The target is a VWA domain-containing protein from Blautia.

Target sequence: MEKKTTEFVYIIDRSRSMHGKEKEIIERFNHWLTQQKQKKSPFLVTLALCNEECELLYCRMPLKYVKPLDTFTYYTKGYTAYTDRAEEVLDLVCDLMPPAERQEVSLHLITDGLDNSSAEEDRAEFNEKLETLEKKGWKIMKEKEI

Starting minibinder: DEEKELFNELINRLKRLEKEPEEFLKEMKKKGFSKEEMKEFLNYVYSQYAFALRKLKRYGDLYTPEEIKKMKERFERRMRELYELVKR

In silico complex, binder last:
């Protein structure tokens, strides 16, 4: 195999703390999507929108079937539980992925408040999980300012 | 009570994900969707069920591991049948 399969994992905060950022988030994701579709690369996309719950819009979906976000799919509501919800998404995706030697993952964590996790211990545990994923070759992008 | 309501909503979602895809898939066939499109729909259903099933861990007092195992096994049997239907 000459090249690993590339997977993009987007976990986007949609709690009320993100109010006022909806247009920017939608435009940035849709811009990224347009650029990737022009490349016609066989990427897989996971997209989750999280507040105290988590809506999994796509899970390891071929890029050609991924649709742009709009105000009906992305709008802010609820309270922040981003760390716990992101961990649930990561656990699912890791369970579904083939062995790491056959894939390359870019993880995009989009929130205004990763540091808003309730306890320092919970945030430390999440960061340890991210470090483990980096050691497995994941590229992790923390995008605080959108 | 709020916990029990959320648990029941999750259970109801799992039931719908188990039951509803067959009719939706048959409609896709009628409308001329490709085998690949129908397979991606089933992959979507599978991932949604797997995700909802993992959320049950939040409600450990309201379920038994054996109940979860039985639900998963039934769902996987159902999905295998639907994947075979796509192949024809």
């Amino acid at each position: 195999m000459e090249k690993k399969t590339t997977e993009f994992v987007y976990i986007i905060d949609r709690s009320r703390s993100m109010h006022g950022k909806e247009k920017e988030i939608i435009e940035r994701f849709n811009h990224w999507l347009t650029q990737q579709k022009q490349k016609k690369s066989p990427f897989l996309v996971t997209l989750a929108l999280c507040n105290e719950e988590c809506e999994l819009l796509y899970c390891r979906m071929p890029l050609k079937y991924v649709k742009p976000l709009d105000t009906f799919t992305y709008y802010t509501k609820g309270y922040t539980a981003y760390t716990d919800r992101a961990e649930e998404v990561l656990d699912l995706v890791c369970d579904l992925m083939p062995p790491a030697e056959r894939q390359e993952v870019s993880l995009h964590l989009i929130t205004d408040g990763l540091d808003n996790s309730s306890a320092e211990e919970d945030r430390a545990e999440f960061n340890e999980k991210l470090e483990t994923l980096e050691k497995k070759g994941w590229k992790i992008m923390k995008e605080k300012e959108i | 009570d709020e916990e029990k309501e959320l648990f029941n909503e999750l259970i109801n979602r799992l039931k719908r994900l188990e039951k509803e895809p067959e009719e939706f898939l048959k409609e896709m066939k009628k409308k001329g969707f490709s085998k690949e499109e129908m397979k991606e729909f089933l992959n979507y259903v599978y991932s949604q069920y797997a995700f909802a099933l993992r959320k049950l861990k939040r409600y450990g007092d309201l379920y038994t591991p054996e109940e979860i195992k039985k639900m998963k096994e039934r769902f996987e049997r159902r999905m295998r049948e639907l994947y075979e239907l796509v192949k024809r």

Every structure and every effect on binding here is a computed prediction, not a measurement.

Q: Would I regret ordering the starting binder with Glu36Asp, Tyr44Lys and Arg54Gln?

A: Probably; predicted binding gets worse, with no reliable pose. On the binder's third helix, Glu36 grazes target Tyr65, Tyr44 rests on Met61, and Arg54 forms salt bridges with Asp91 and Asp95. Neutral glutamine cannot replace that charge pairing, though the trial isolates no single swap.

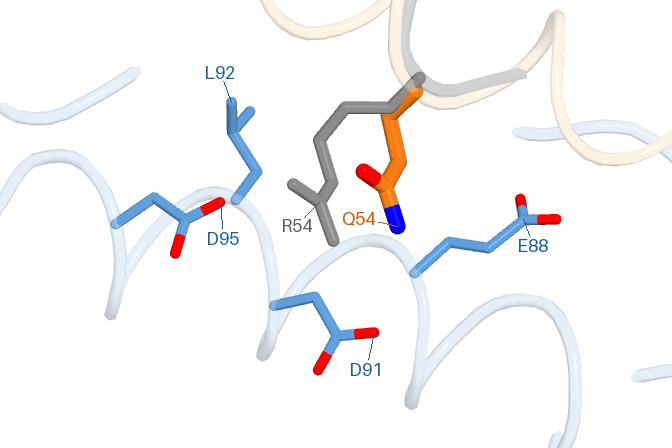
Arg54Gln near target Asp91, Leu92 and Asp95, with the old side chain gray, the new one orange and target residues blue. Each close-up shows one of several predicted models, with close polar atoms joined by dashes; the discussion ignores those that don't recur across predictions.

Q: Is the Leu10Met, Tyr46Leu, Ser47Tyr variant worth pursuing?

A: No, it is predicted to bind far worse, and its placement is uncertain. In the incumbent, the best design so far, Tyr46 lies against target Leu96 and Ser47 against Cys59, while first-helix Leu10 makes no lasting contact. Reshaping adjacent side chains together may spoil the fit.

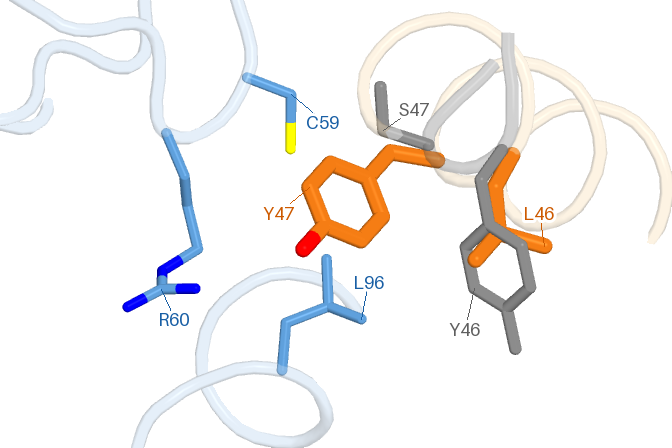
Ser47Tyr and Tyr46Leu beside target Cys59, Arg60 and Leu96.

Q: Would Ser47Ile, Gln48Met and Phe51Tyr compromise the hold on the target?

A: Yes, severely in the prediction, leaving no trustworthy pose. Binder Phe51 sits among target Cys54, Leu56, Glu88, Val89 and Leu92, and Gln48 hydrogen-bonds to Leu56's backbone. Methionine is a poor substitute for that polar side chain, and branched isoleucine may fit badly by target Cys59.

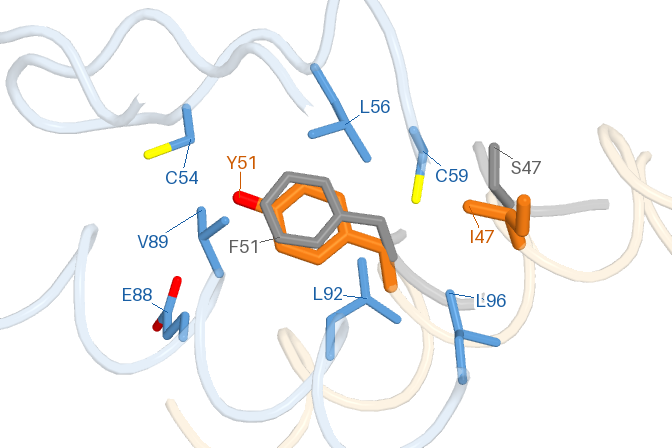
Phe51Tyr and Ser47Ile among target Cys54, Leu56, Cys59, Val89 and Leu92.

Q: Do Glu36Arg, Ala50Ile and Arg58Gln give better predicted affinity than the incumbent has?

A: No, far poorer predicted affinity, without a dependable pose. Binder Arg58 pairs with target Glu53 and Glu88 despite the like charge of nearby Arg85, and glutamine gives up those salt bridges. Isoleucine also adds bulk where binder Ala50 just brushes target Leu92.

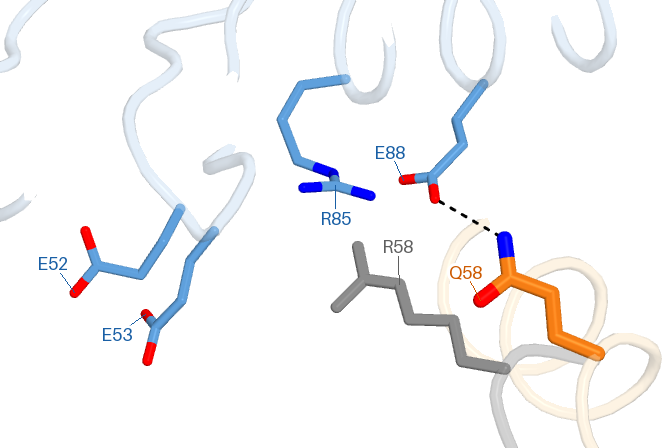
Arg58Gln near target Glu53, Arg85 and Glu88.

Q: How would Glu37Met, Phe51Trp and Arg58Ile change the interaction?

A: They are expected to weaken it greatly, and the docking becomes unclear. Tryptophan may be too large for the mostly nonpolar patch around binder Phe51, and isoleucine removes Arg58's charge. Binder Glu37's contact with target Tyr65 is also at stake.

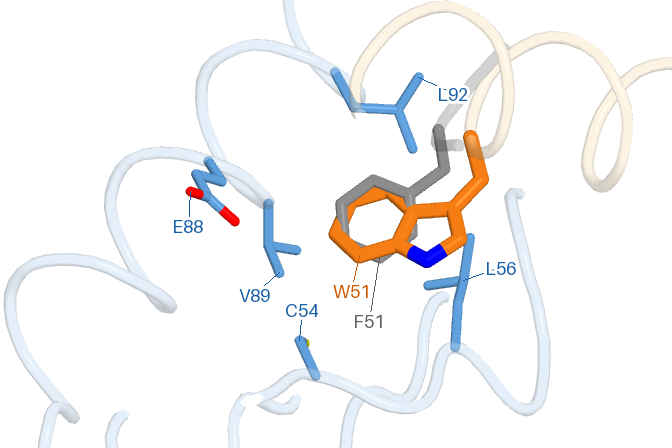
Phe51Trp among target Cys54, Leu56, Glu88, Val89 and Leu92.

Q: Are Glu36Lys, Ala50Phe and Arg54Leu positive, negative or null for predicted affinity?

A: Strongly negative, most likely, with no convincing pose. Leucine could cover target Leu92 as binder Arg54 does, but offers Asp91 and Asp95 no counter-charge. A ring at binder position 50 might also crowd the interface.

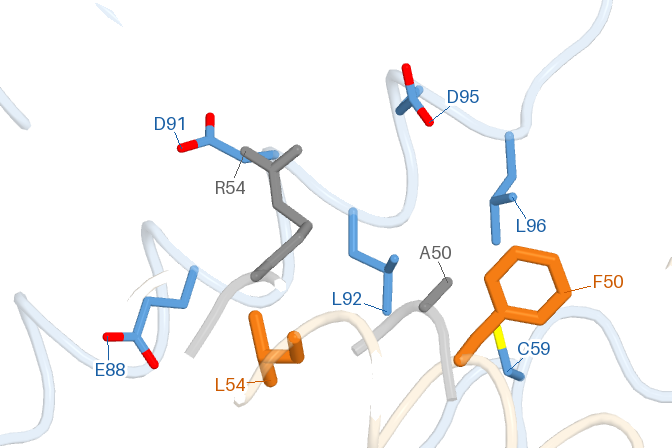
Arg54Leu and Ala50Phe near target Asp91, Leu92 and Asp95.

Q: Would I regret ordering Glu37Phe, Ser47Lys and Gln48Trp?

A: Probably; modelled binding gets much worse, and no pose is credible. All three enlarge binder side chains already touching the target, at Tyr65, Cys59 and Leu56 respectively. Crowding is plausible, as is loss of Gln48's hydrogen bond to the target backbone.

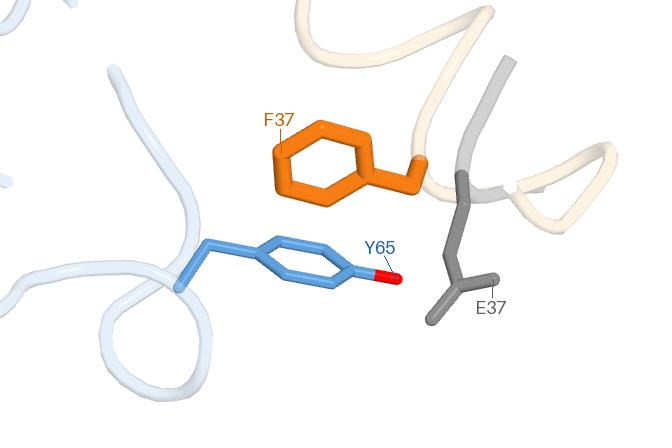
Glu37Phe beside target Tyr65, overlaid on the incumbent's pose.

Q: Is the Phe33Leu, Glu36Gln, Met38Glu, Lys55Val variant worth pursuing?

A: No, it is computed to bind far worse, with its position unresolved. Valine cannot supply binder Lys55's hydrogen bond to target Cys54's backbone. Binder Phe33, in a loop, and Met38, on the third helix, have no regular target contacts, but replacing them could disturb the binder's own packing.

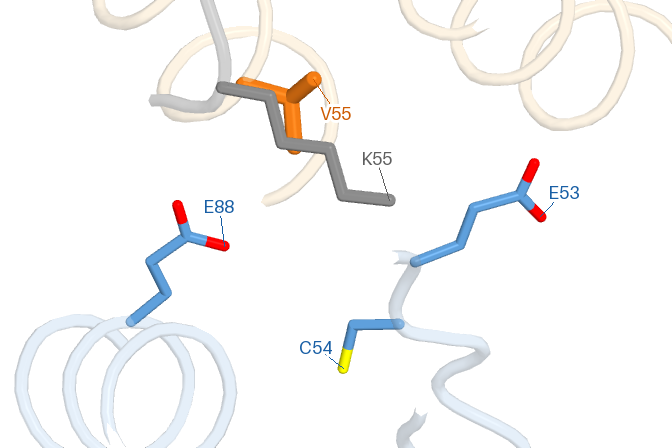
Lys55Val near target Glu53, Cys54 and Glu88.

Q: Would Glu36Asp, Glu40Leu and Phe51Tyr compromise the hold?

A: Unlikely; the predicted hold stays about the same, and the incumbent remains. Binder Leu40 meets target Pro62 and Tyr65 as glutamate did. Tyr51 keeps phenylalanine's contacts and adds a hydrogen bond to target Glu88, so tyrosine can be accommodated. Losing binder Tyr44's packing and Lys55's backbone hydrogen bond may offset that gain.

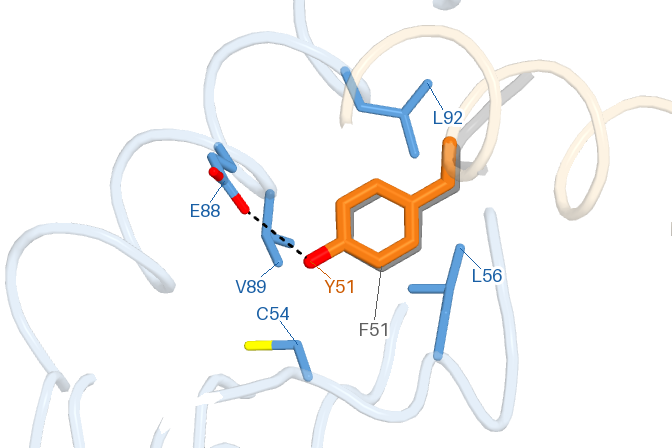
Phe51Tyr among target Cys54, Leu56, Glu88, Val89 and Leu92.

Q: Do Glu36Gln, Glu37Gly, Tyr44Ala and Lys55Arg improve on the incumbent's predicted affinity?

A: No, it is predicted to be far poorer, with no firm pose. Alanine removes the binder ring covering target Met61, and glycine tends to loosen helices. Arginine keeps binder Lys55's charge but may not reproduce its hydrogen bond.

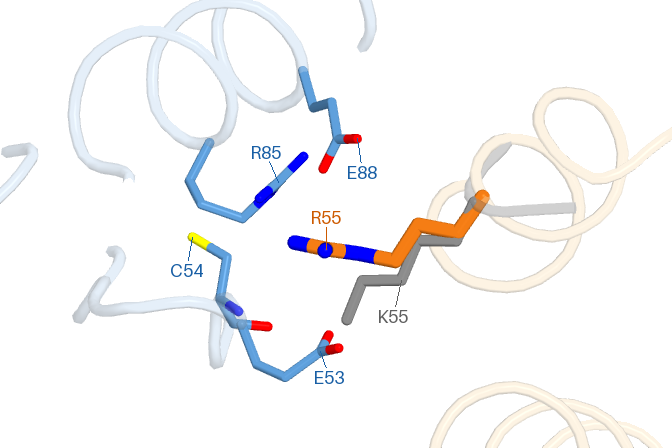
Lys55Arg near target Glu53, Cys54 and Glu88, overlaid on the incumbent's pose.

Q: How would Asn8Asp, Glu40Asp and Ser47Tyr change the interaction?

A: They are predicted to strengthen it, and this variant becomes the incumbent. Where serine touched only target Cys59, binder Tyr47 also reaches Arg60 and Leu96 and hydrogen-bonds to Arg60. Binder Asp40 trades contact with target Pro62 for a hydrogen bond to Tyr65, while Asp8 has no consistent contact. Tyrosine's reach is a plausible contributor, suggesting that its earlier failure depended on the accompanying Leu10Met or Tyr46Leu.

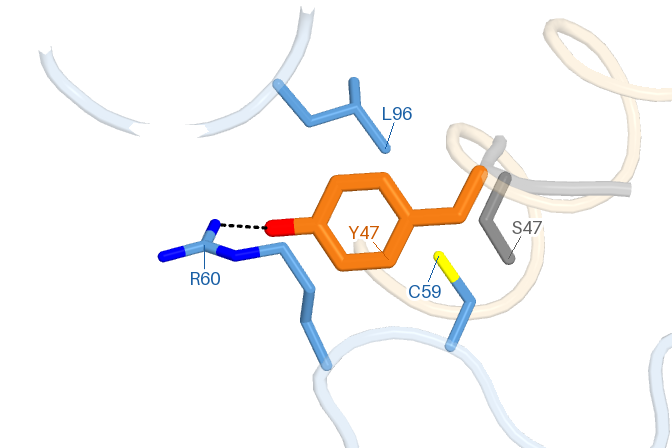
Ser47Tyr beside target Cys59, Arg60 and Leu96.

Q: Are Tyr44Lys, Gln48Leu and Tyr59Phe positive, negative or null for predicted affinity?

A: Strongly negative, most likely, and the pose is doubtful. Binder Tyr59 only skims target Glu53. Likelier causes are losing the ring on target Met61 and the hydrogen bond to Leu56's backbone, which leucine's side chain cannot make.

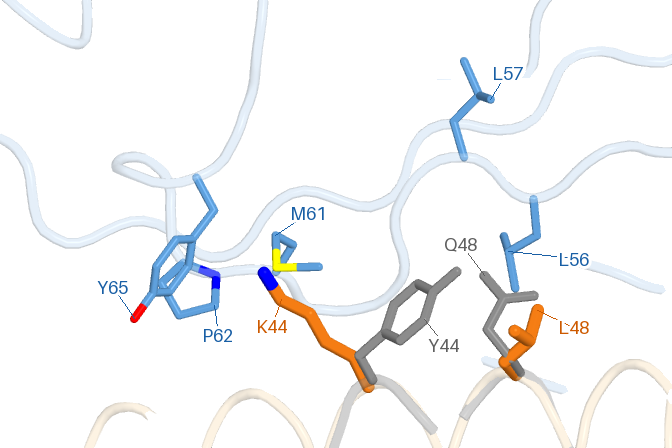
Tyr44Lys and Gln48Leu near target Leu56, Met61 and Pro62, overlaid on the incumbent's pose.

Q: Would I regret ordering Glu37Gln, Tyr44Glu, Tyr46Leu and Ala50Gly?

A: Probably; predicted binding gets far worse, with no settled placement. Glutamate puts a charge where binder Tyr44 covers nonpolar target Met61. The other positions touch the target only lightly, though glycine may destabilize the binder's third helix.

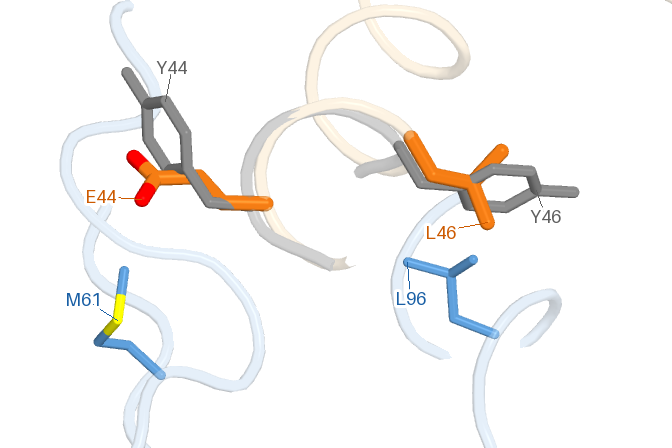
Tyr44Glu and Tyr46Leu near target Met61 and Leu96, overlaid on the incumbent's pose.

Q: Is the Lys4Pro, Phe7Val, Glu37Ala variant worth pursuing?

A: No, it is expected to bind far worse. Binder positions 4 and 7, on the first helix, make no stable target contact before or after, and Ala37 grazes target Tyr65 as glutamate did. Binder Arg58 stops packing against target Arg85, but the contacts hardly explain so large a drop.

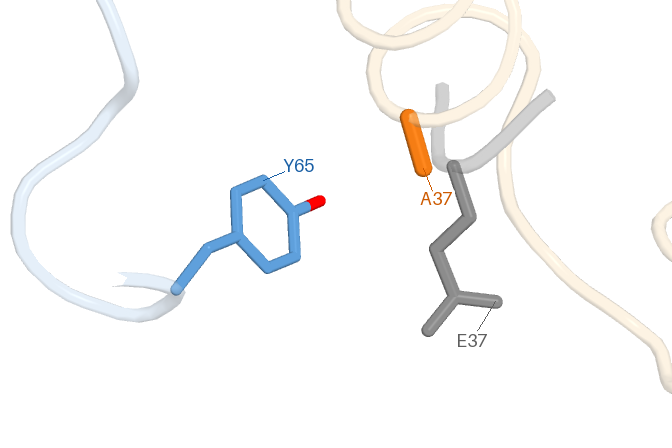
Glu37Ala beside target Tyr65.

Q: Would Glu36Asp, Tyr47Phe, Arg54Asp and Arg58Glu compromise the hold?

A: Yes, badly in the model, which finds no secure pose. The arginine swaps aim negative charges at target Asp95, Glu53 and Glu88, probably turning attraction into repulsion. Phenylalanine lacks the hydroxyl for bonding to target Arg60, and shortening binder Glu36 risks its salt bridge with Lys64.

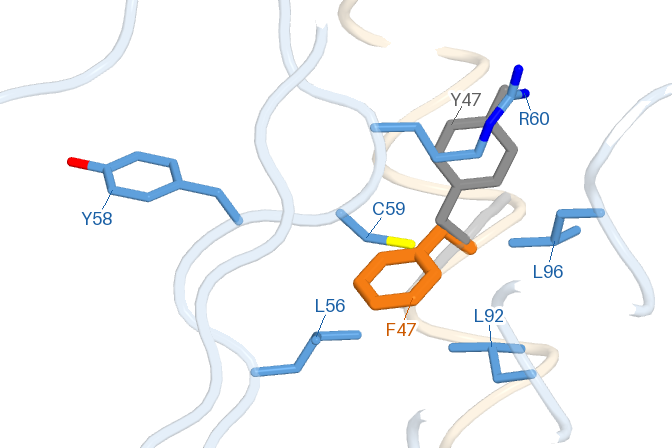
Tyr47Phe near target Cys59, Arg60 and Leu96, overlaid on the incumbent's pose.

Q: Do Glu37Ala, Tyr59Lys and Lys69Glu give better predicted affinity than the incumbent has?

A: Yes, better predicted affinity, and all three carry forward. Binder Ala37 and Lys59 still only brush target Tyr65 and Glu53, although lysine's charge suits the latter, and fourth-helix Glu69 has no persistent contact. The visible gain is indirect: binder Lys4 now lies against target Lys64, and Phe7 against Met61 and Tyr65.

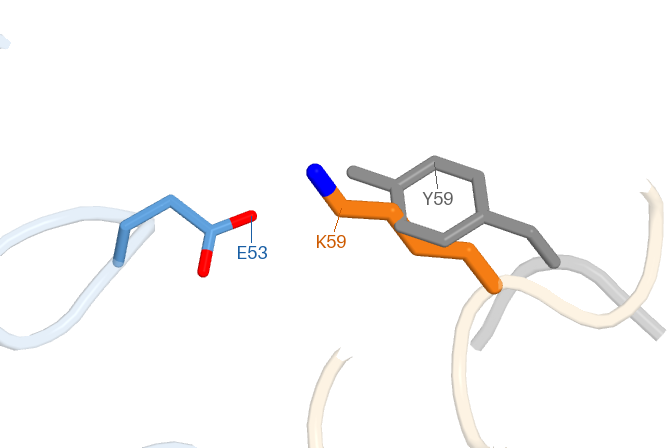
Tyr59Lys beside target Glu53.

Q: How would Lys4Pro, Lys26Glu, Lys30Arg and Arg78His change the interaction?

A: They are computed to strengthen it, giving a new incumbent. Binder Pro4 touches target Lys64 and Tyr65 more lightly than lysine did, and removing a positive charge there may help binder Glu3 form its new salt bridge with Lys64. The other swaps, on the second and fourth helices, make no sustained target contact. Binder Asp8 and Glu36 lose salt bridges and Asp40 its hydrogen bond, so contacts explain the gain only partly. With Lys4Pro and Glu37Ala both now retained, Phe7Val is the chief suspect in their earlier joint trial.

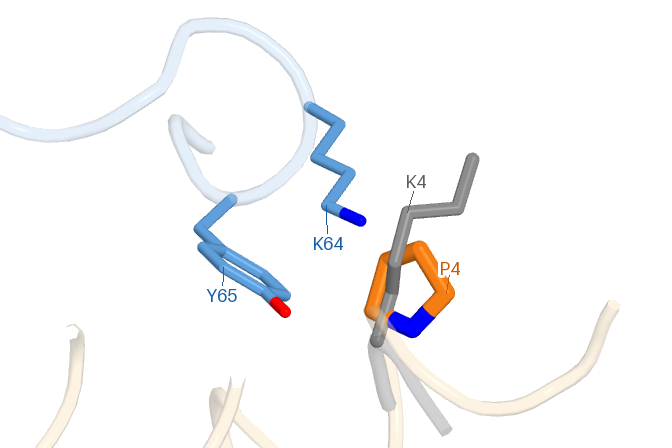
Lys4Pro near target Lys64 and Tyr65.

Q: Are Glu2Thr, Asn43Arg and Leu85Phe positive, negative or null for predicted affinity?

A: Negative, most likely, so the incumbent stays. Binder Arg43 hydrogen-bonds to target Arg60's backbone and leans on Met61, where asparagine had no regular contact; Thr2 and Phe85 stay out of the interface. Binder Glu36 replaces Glu3 as target Lys64's partner, and Asp40 regains its hydrogen bond. These contacts do not explain the decline.

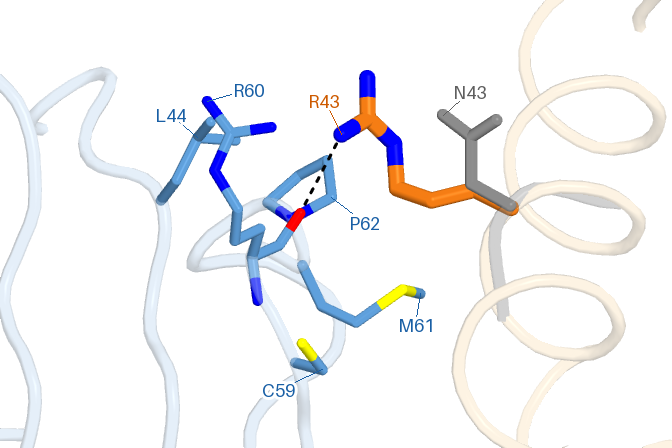
Asn43Arg near target Arg60, Met61 and Pro62.

The best design overall carries Lys4Pro, Asn8Asp, Lys26Glu, Lys30Arg, Glu37Ala, Glu40Asp, Ser47Tyr, Tyr59Lys, Lys69Glu and Arg78His. It has a confidently modelled interface and is predicted to bind far better than the start.

Final sequence: DEEPELFDELINRLKRLEKEPEEFLEEMKRKGFSKEAMKDFLNYVYYQYAFALRKLKRKGDLYTPEEIEKMKERFERHMRELYELVKR

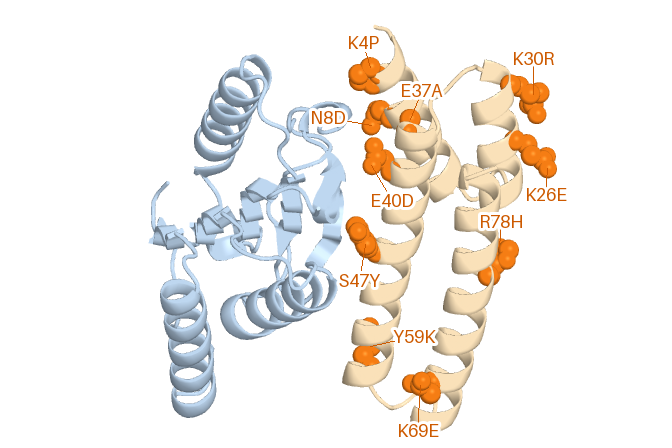
The final complex, with the target pale blue, the binder pale orange and side chains that differ from the start as orange spheres.

The predictions favor a binder whose third helix carries aromatic rings: Tyr44 on target Met61, Tyr47 across Cys59, Arg60 and Leu96, and Phe51, or possibly tyrosine, among Leu56, Val89 and Leu92. Binder Gln48 and Lys55 supply hydrogen bonds to the target backbone, and Asp40 rests on Pro62 and Tyr65. Positive side chains at binder positions 54, 58 and 59 complement target Asp95, Glu88 and Glu53. From the first helix, Phe7 covers target Met61 and Tyr65, while acidic Glu3 and Glu5 pair with Lys64 and Lys67.

The predictions disfavor variants that neutralize or reverse binder Arg54 and Arg58, remove the rings at 7 or 44, or replace Gln48, Ala50 or Lys55. Because swaps always came in groups, these warnings are inferences, and added contacts alone do not guarantee better predicted binding.